# An antibody Fv against a helical face of 7,8-dihydroneopterin aldolase

A lysine at the end of a helix, flanked by methionine and leucine, marks this site on 7,8-dihydroneopterin aldolase from a Flavobacteriales bacterium. Mostly acidic side chains surround it. All structures and outcomes here come from a predictive model, and real binding may differ.

Target: MNSIHINGIKGYGYHGCMEEESLIGQLYVVDVILRTDFTEAARTDDLKKTVDYVEVNRVVQEQLRKRSKLIETVTLRIAEDLMKLEGVEGVEVKVCKPSPPINGDVEAVCTTVTL

Starting Fv: VH: EVQLQESGPSLVKPSQTLSLTCSVTGDSDDLFARSWIRKFPGNKLEYMGYIYYRGRTNYHPSLKSRISITRDTSKNQYYLQLNSVTTEDTATYYCARGILDYWGQGTSVTVSS VL: DIVLTQSPATLSVTPGDSVSLSCRASQSVGKRLHWYQQKSHESPRLLIKYISLLESGIPSRFSGSGSGTDFTLSINSVETEDFGMYFCQQDSSKSSTFGGGTKLEIK

A model of the two together, with the target as the first chain:
């Protein structure tokens, strides 16, 4: 499987059901796997023939800024928008909410969407 | 809310060039493909082609010699030109974007003497 | 070009019936198969994306299924506002194509 991995995209967001989450926010971490055929780009060393990860980051950041109650919602929105980029055949998107508001010492709650 | 609106002539003579404009409001969509689709009498849809953010275009093979899709990002508009039209180009023309999740209202174009 | 063949061409039903519309591709389209509704005097509206994902605002009586080359749009308990044209569309190749459509009409 040919893929591009863009790991550790950090963006500030206000997601969650708690009122404090909508006011204070936190730093979210997004990992993206893009399934794409970059064979021609690799053979010709041509940046224009592969997916532009600056565009990927822009999609991720824009969607993180749109508050939702569920991280599942923002994860799905990111995946759907990435599928609209030229050259993207499939995606896997993981969004992690660090410091979730649950009892215990939980480092993060993460959601993965695969399209 | 993203909105697309087609504009241009409703009547074009055979052998002339059909020129249509799609105006986009309500959101920046500079990352996604911008498409032209037409619907013939008889409810047949044809994907005519697209222009992508980085300027790459792709056209339906049957239109490749006659079609041009361009854009003006400063006006948030994109354009269709279809040269050497015939009566077989009579259709309703739509602009759309992305995976065709947003469509314009459509504009009816008749090619007739 | 990938040819999408929709069947039946016309489907006559009574409100309350459940129906299935077929779309067959001439070669695999992966997950890049989408469904649209077009009512008289309206623009097409996206119903289902990526085979089975319901577009926001579309009633849950609509669902999509299939894989490879065989795809189905299902409507559970047709309502009067559902009559119109239904199209499948693939965008797995540079030359995206539409199916010929199925007209859903009142019996």

Numbering runs sequentially along each chain. H: and L: mark the antibody's heavy and light chains, and unprefixed residues belong to the target. Initially, the lysine, K84, touches H:F32 and H:I99 and forms a salt bridge with H:D101. The heavy chain also covers E55, R58, L85 and E86, while the light chain meets E80, M83 and L115. Each variant is compared with the baseline, the best design so far.

## CDR-H1 and the neighbouring light chain

H:D30T + H:L31I improves predicted binding and becomes the baseline. Threonine gives up the aspartate's salt bridge to R58, and isoleucine keeps the leucine's contacts with E55 and L85 but leaves R58. In CDR-H2, H:Y53 gains a hydrogen bond to D52 and H:R54 reaches K48, so the benefit may be partly indirect.

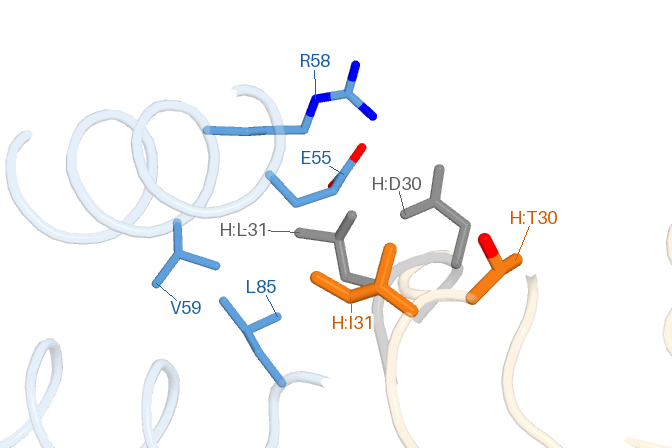
H:D30T and H:L31I near E55, R58, V59 and L85, with old side chains in gray, new ones in orange and target residues in blue. Here and below, any dashes link polar atoms that lie close in one sampled model; the description keeps to bonds found in a majority of the models.

H:F32I + L:R32P + L:Y50N ranks far lower, and the model cannot place it reliably. In the baseline, H:F32 lies against D81, K84 and L85, L:R32 hydrogen-bonds to the backbone of M83, V88 and E89, and L:Y50 covers M83 and L115. Proline cannot donate those bonds, and both aromatic rings are gone, so several causes are plausible.

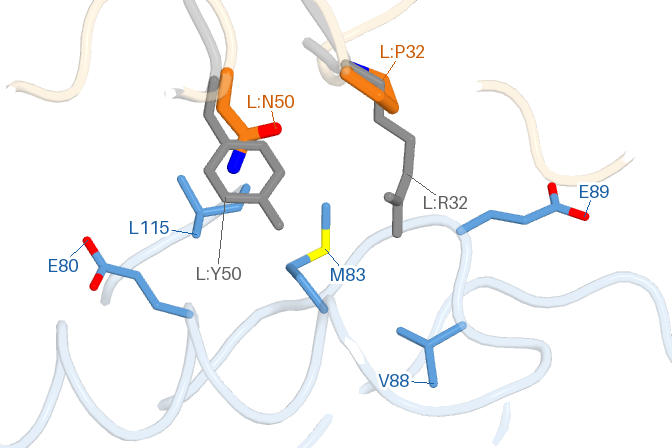
L:R32P and L:Y50N overlaid on the baseline pose, near E80, M83, V88, E89 and L115.

With H:I31F + L:K49D, predicted affinity decreases sharply and the pose becomes uncertain. The framework residue L:K49 pairs with E80, which aspartate would probably repel. Phenylalanine may also be too bulky for the isoleucine's place beside E55 and L85.

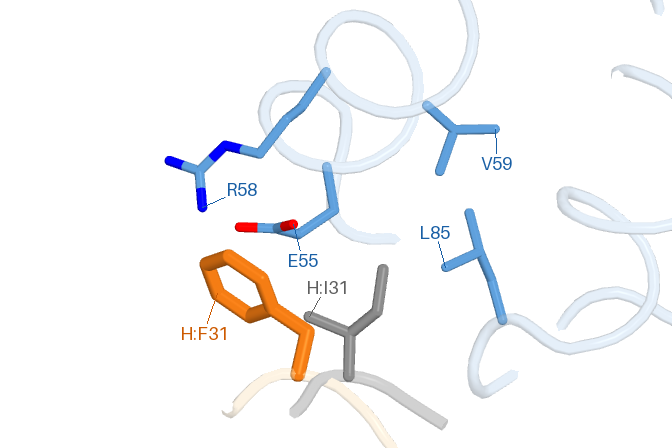
H:I31F overlaid on the baseline pose, near E55, R58, V59 and L85.

H:I31M + H:F32Y is predicted to bind worse. Methionine trades E55 and L85 for V59 and D81, and tyrosine retains only K84 among the phenylalanine's partners. H:I99 also loses K84. A new hydrogen bond from L:S93 to E89 apparently fails to offset the poorer cover of L85.

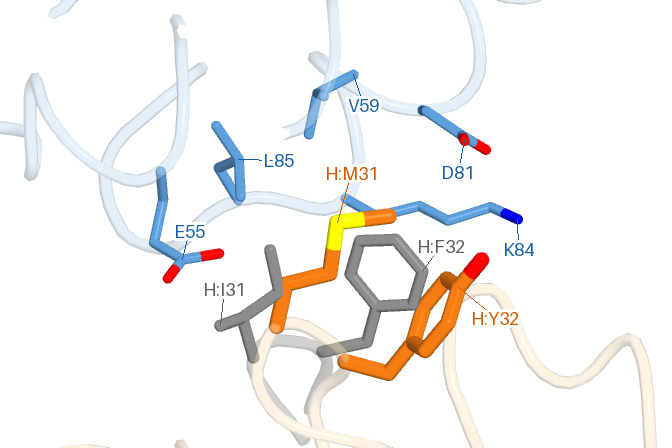
H:I31M and H:F32Y beside E55, V59, D81, K84 and L85.

## CDR-H2 and the light-chain loops

H:Y50M + H:Y52W + L:Y50F ranks higher, and all three substitutions are carried forward. Tryptophan stays against L85 and E86, though without the tyrosine's hydrogen bond to the K84 backbone; its broader ring may cover them better. L:F50 keeps M83 but loses L115, while L:K49 and L:L53 settle against E80. Neither residue at H:50 makes lasting contact with the target, and the individual contributions are unresolved.

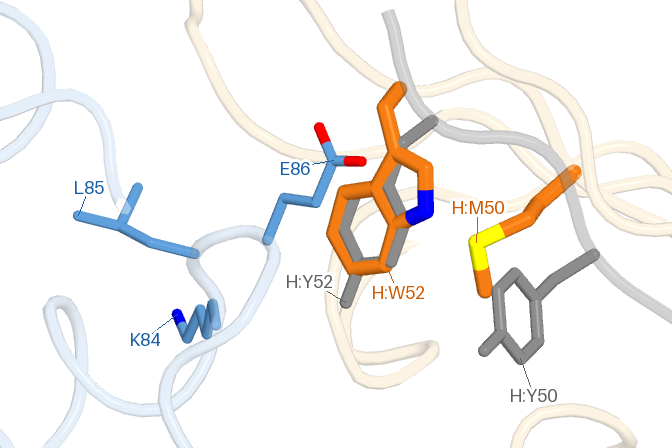
H:Y52W and H:Y50M with K84, L85 and E86.

H:T30S + H:R54Y + L:L53A is much less likely to bind, by the model, which finds no dependable pose. H:T30 only grazes R58, but H:R54 now forms salt bridges with E55 and E86 and a hydrogen bond to the T50 backbone. Tyrosine lacks the charge for this acidic patch, and alanine probably falls short of the leucine's partners, E80 and L115.

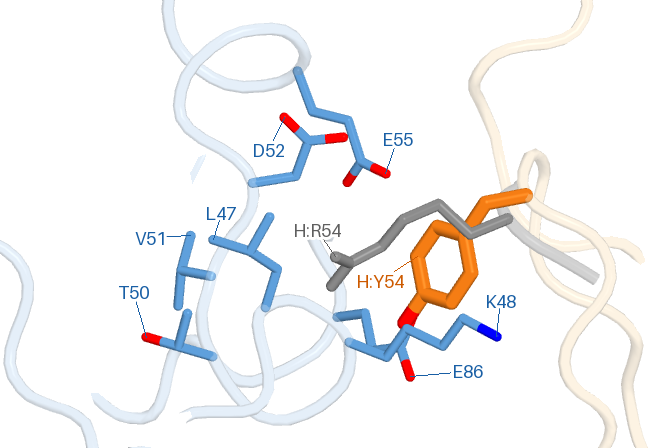
H:R54Y overlaid on the baseline pose, near T50, D52, E55 and E86.

Predicted binding is also greatly reduced for H:D27L + H:R54T + L:R32L, whose position on the target is unresolved. Removing H:D27 should ease repulsion from E62. However, the variant also removes the arginines that hold the backbone at T50 and at M83 and V88, and neither replacement offers their reach or charge.

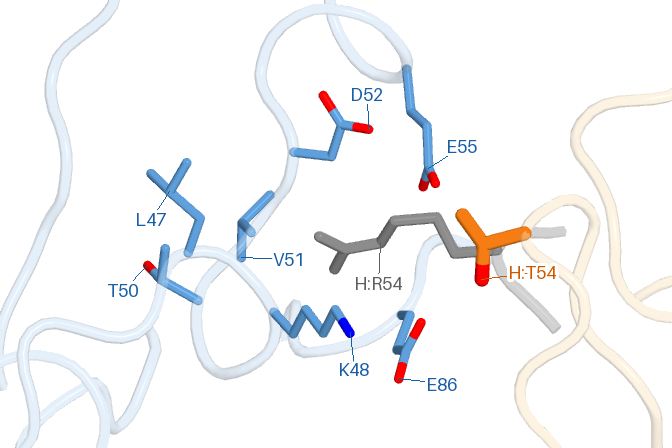
H:R54T overlaid on the baseline pose, near T50, D52, E55 and E86.

L:F50D + L:L53F ranks far below the baseline, with no trustworthy complex. Aspartate replaces the ring against M83 with a negative charge, probably unwelcome so near E80. The phenylalanine at L:53 may crowd the space that leucine fills beside E80 and L115.

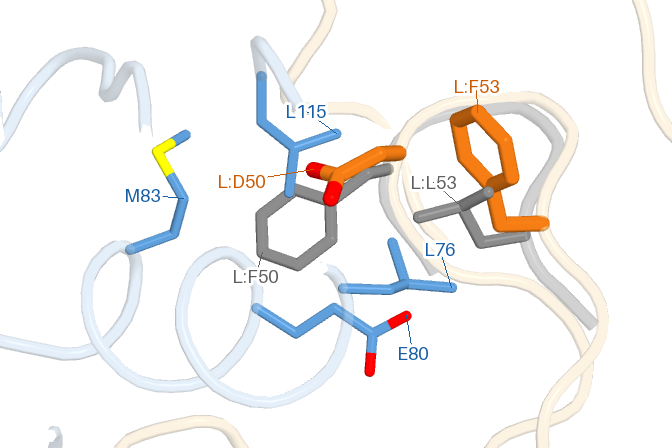
L:F50D and L:L53F overlaid on the baseline pose, near L76, E80, M83 and L115.

For H:F32N + L:K31L + L:R32V, predicted affinity falls steeply and no clear pose emerges. Asparagine is a small, polar substitute for a ring touching V59, D81, K84 and L85. Valine cannot reproduce the arginine's bonds to the M83 and V88 backbone, while the effect of replacing L:K31 beside L115 is unknown.

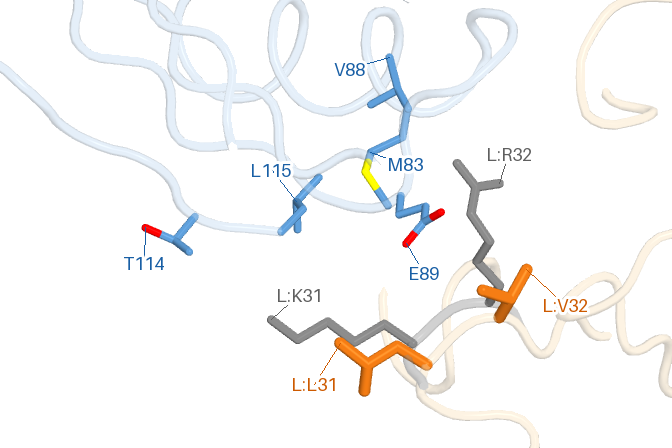
L:K31L and L:R32V overlaid on the baseline pose, near M83, V88, E89 and L115.

## The charged side chains at E86 and E80

H:R56Y + H:I99L is predicted to bind far worse and cannot be positioned with confidence. Tyrosine cannot keep the arginine's salt bridge to E86, which seems the likelier cost. Leucine preserves the hydrophobicity of H:I99 in CDR-H3, but its different branching may fit K84 less well.

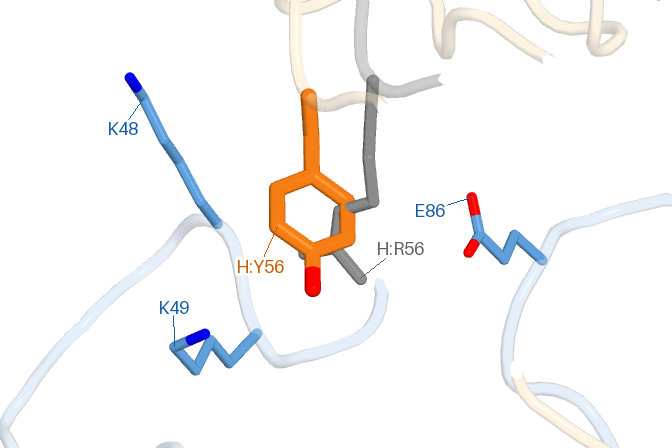
H:R56Y with the target's K48, K49 and E86.

L:K49R + L:L53F likewise ranks much lower, without a reliable pose. Arginine keeps the charge that pairs with E80, so charge alone does not explain the result. Both side chains grow beside E80, and this second loss involving L:L53F suggests limited room, without isolating either substitution.

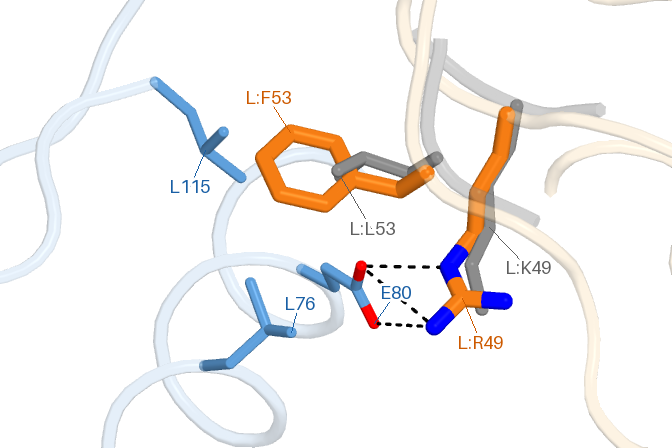
L:K49R and L:L53F with L76, E80 and L115.

## The helix bearing E55 and R58

Predicted affinity increases with H:T30D + H:Y53R, which becomes the baseline. The original aspartate returns and restores its salt bridge to R58. At H:53, tyrosine touched E55 and hydrogen-bonded to R58; arginine keeps the E55 contact and forms salt bridges with D52 and E55. Both new residues face opposite charges, a plausible source of the gain.

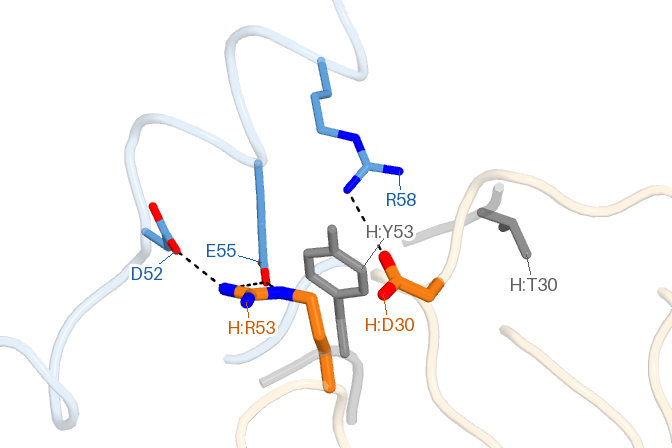
H:T30D and H:Y53R beside D52, E55 and R58.

H:I31E + H:W52K + H:R54H greatly reduces predicted binding, and the pose shifts. Glutamate leaves L85 and sits against V59 and the like-charged E55. Lysine pairs with E55 but abandons the tryptophan's contacts with L85 and E86, while histidine holds neither T50 nor E86. The salt bridges from H:D30 to R58 and from H:R53 to D52 also disappear, suggesting a broad disruption.

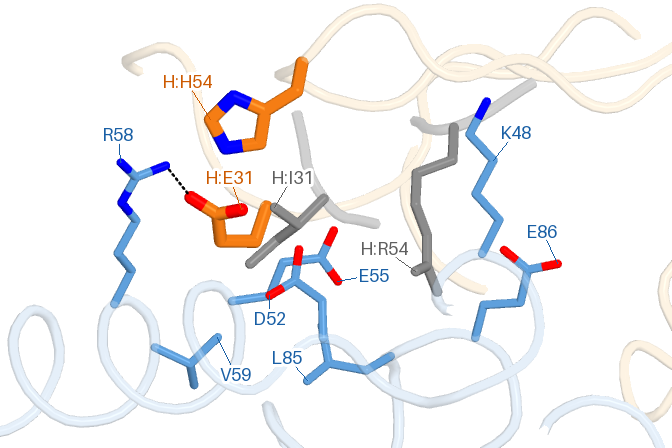
H:I31E and H:R54H among D52, E55, R58, V59, L85 and E86.

By the model, H:D30E + H:R54F + L:F50Q is far less likely to bind, and its placement is uncertain. Glutamate could in principle still pair with R58. Phenylalanine, however, cannot make the arginine's bonds to T50 and E86, and glutamine removes the aromatic surface against M83.

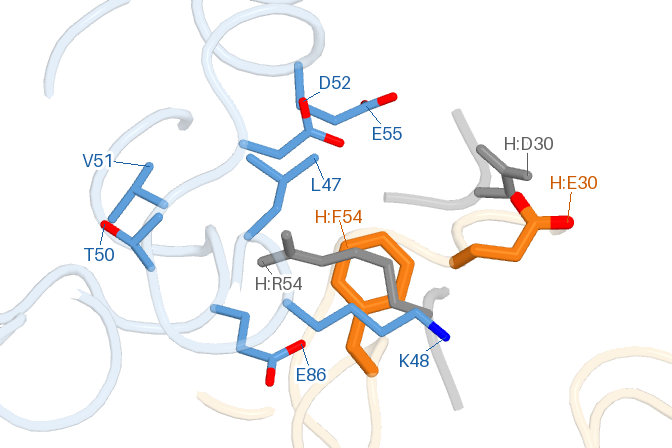
H:R54F overlaid on the baseline pose, near T50, D52, E55 and E86.

## The contacts around K84 and L85

H:I31Q + H:D101E leaves predicted binding essentially unchanged, so the baseline stands. Glutamine keeps the isoleucine's contacts with E55 and L85 and adds a hydrogen bond to R58, while glutamate preserves the salt bridge to K84. Both positions appear to tolerate a replacement that maintains the existing interactions.

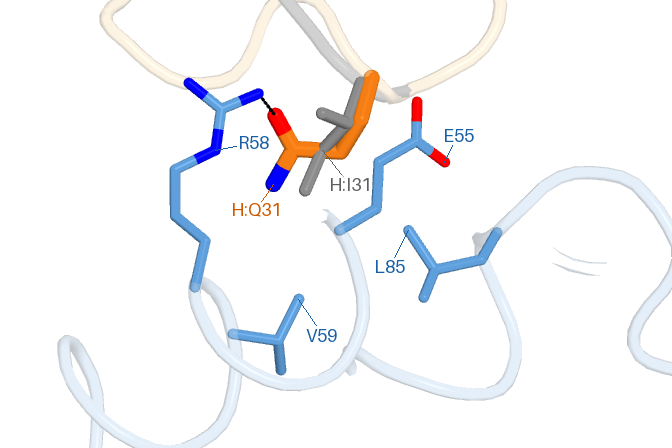
H:I31Q beside E55, R58, V59 and L85.

H:F32I + H:I99N is predicted to bind much worse. Both new side chains still touch K84, but H:I32 lacks the ring's contacts with D81 and L85. The salt bridges from H:D101 to K84, H:D30 to R58 and H:R53 to D52 are lost, suggesting that hydrophobic packing around K84 helps seat the whole heavy chain.

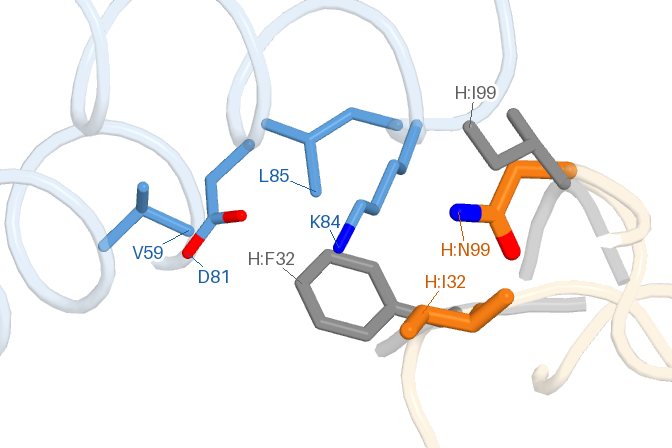
H:F32I and H:I99N beside V59, D81, K84 and L85.

## The resulting interface

The best design carries H:L31I + H:Y50M + H:Y52W + H:Y53R + L:Y50F. It ranks far higher than the starting Fv, and its interface is predicted with confidence.

Final Fv: VH: EVQLQESGPSLVKPSQTLSLTCSVTGDSDDIFARSWIRKFPGNKLEYMGMIWRRGRTNYHPSLKSRISITRDTSKNQYYLQLNSVTTEDTATYYCARGILDYWGQGTSVTVSS VL: DIVLTQSPATLSVTPGDSVSLSCRASQSVGKRLHWYQQKSHESPRLLIKFISLLESGIPSRFSGSGSGTDFTLSINSVETEDFGMYFCQQDSSKSSTFGGGTKLEIK

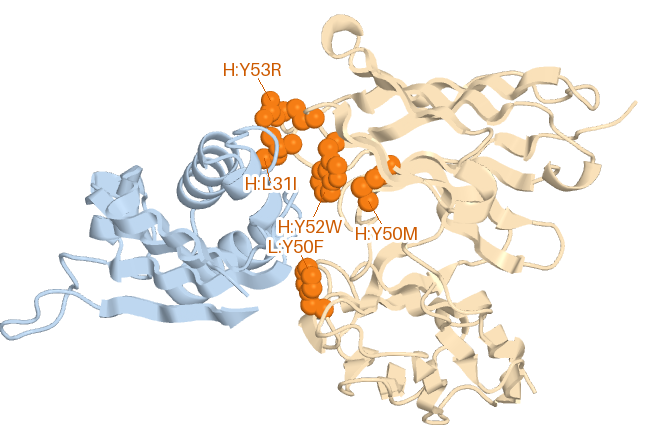
The whole final complex, with the target in pale blue, the Fv in pale orange and side chains that differ from the start as orange spheres.

Because substitutions always came in groups, preferences at single positions remain inferences. The predictions favor a hydrophobic centre over M83, K84 and L85, formed by phenylalanine at H:32 and L:50, tryptophan at H:52 and isoleucine at H:99. H:31 suits a medium-sized, uncharged residue that touches both E55 and L85, such as isoleucine or glutamine.

Around that centre, they favor complementary charges: arginines at H:53, H:54 and H:56 for D52, E55 and E86, lysine at L:49 for E80, an acid at H:101 for K84 and, less essentially, aspartate at H:30 for R58. The long arginines at H:54 and L:32 also reach exposed target backbone. The changes to avoid, by these predictions, are replacing those two arginines or H:F32, placing acids near E55 or E80, and putting bulky rings at H:31 or L:53.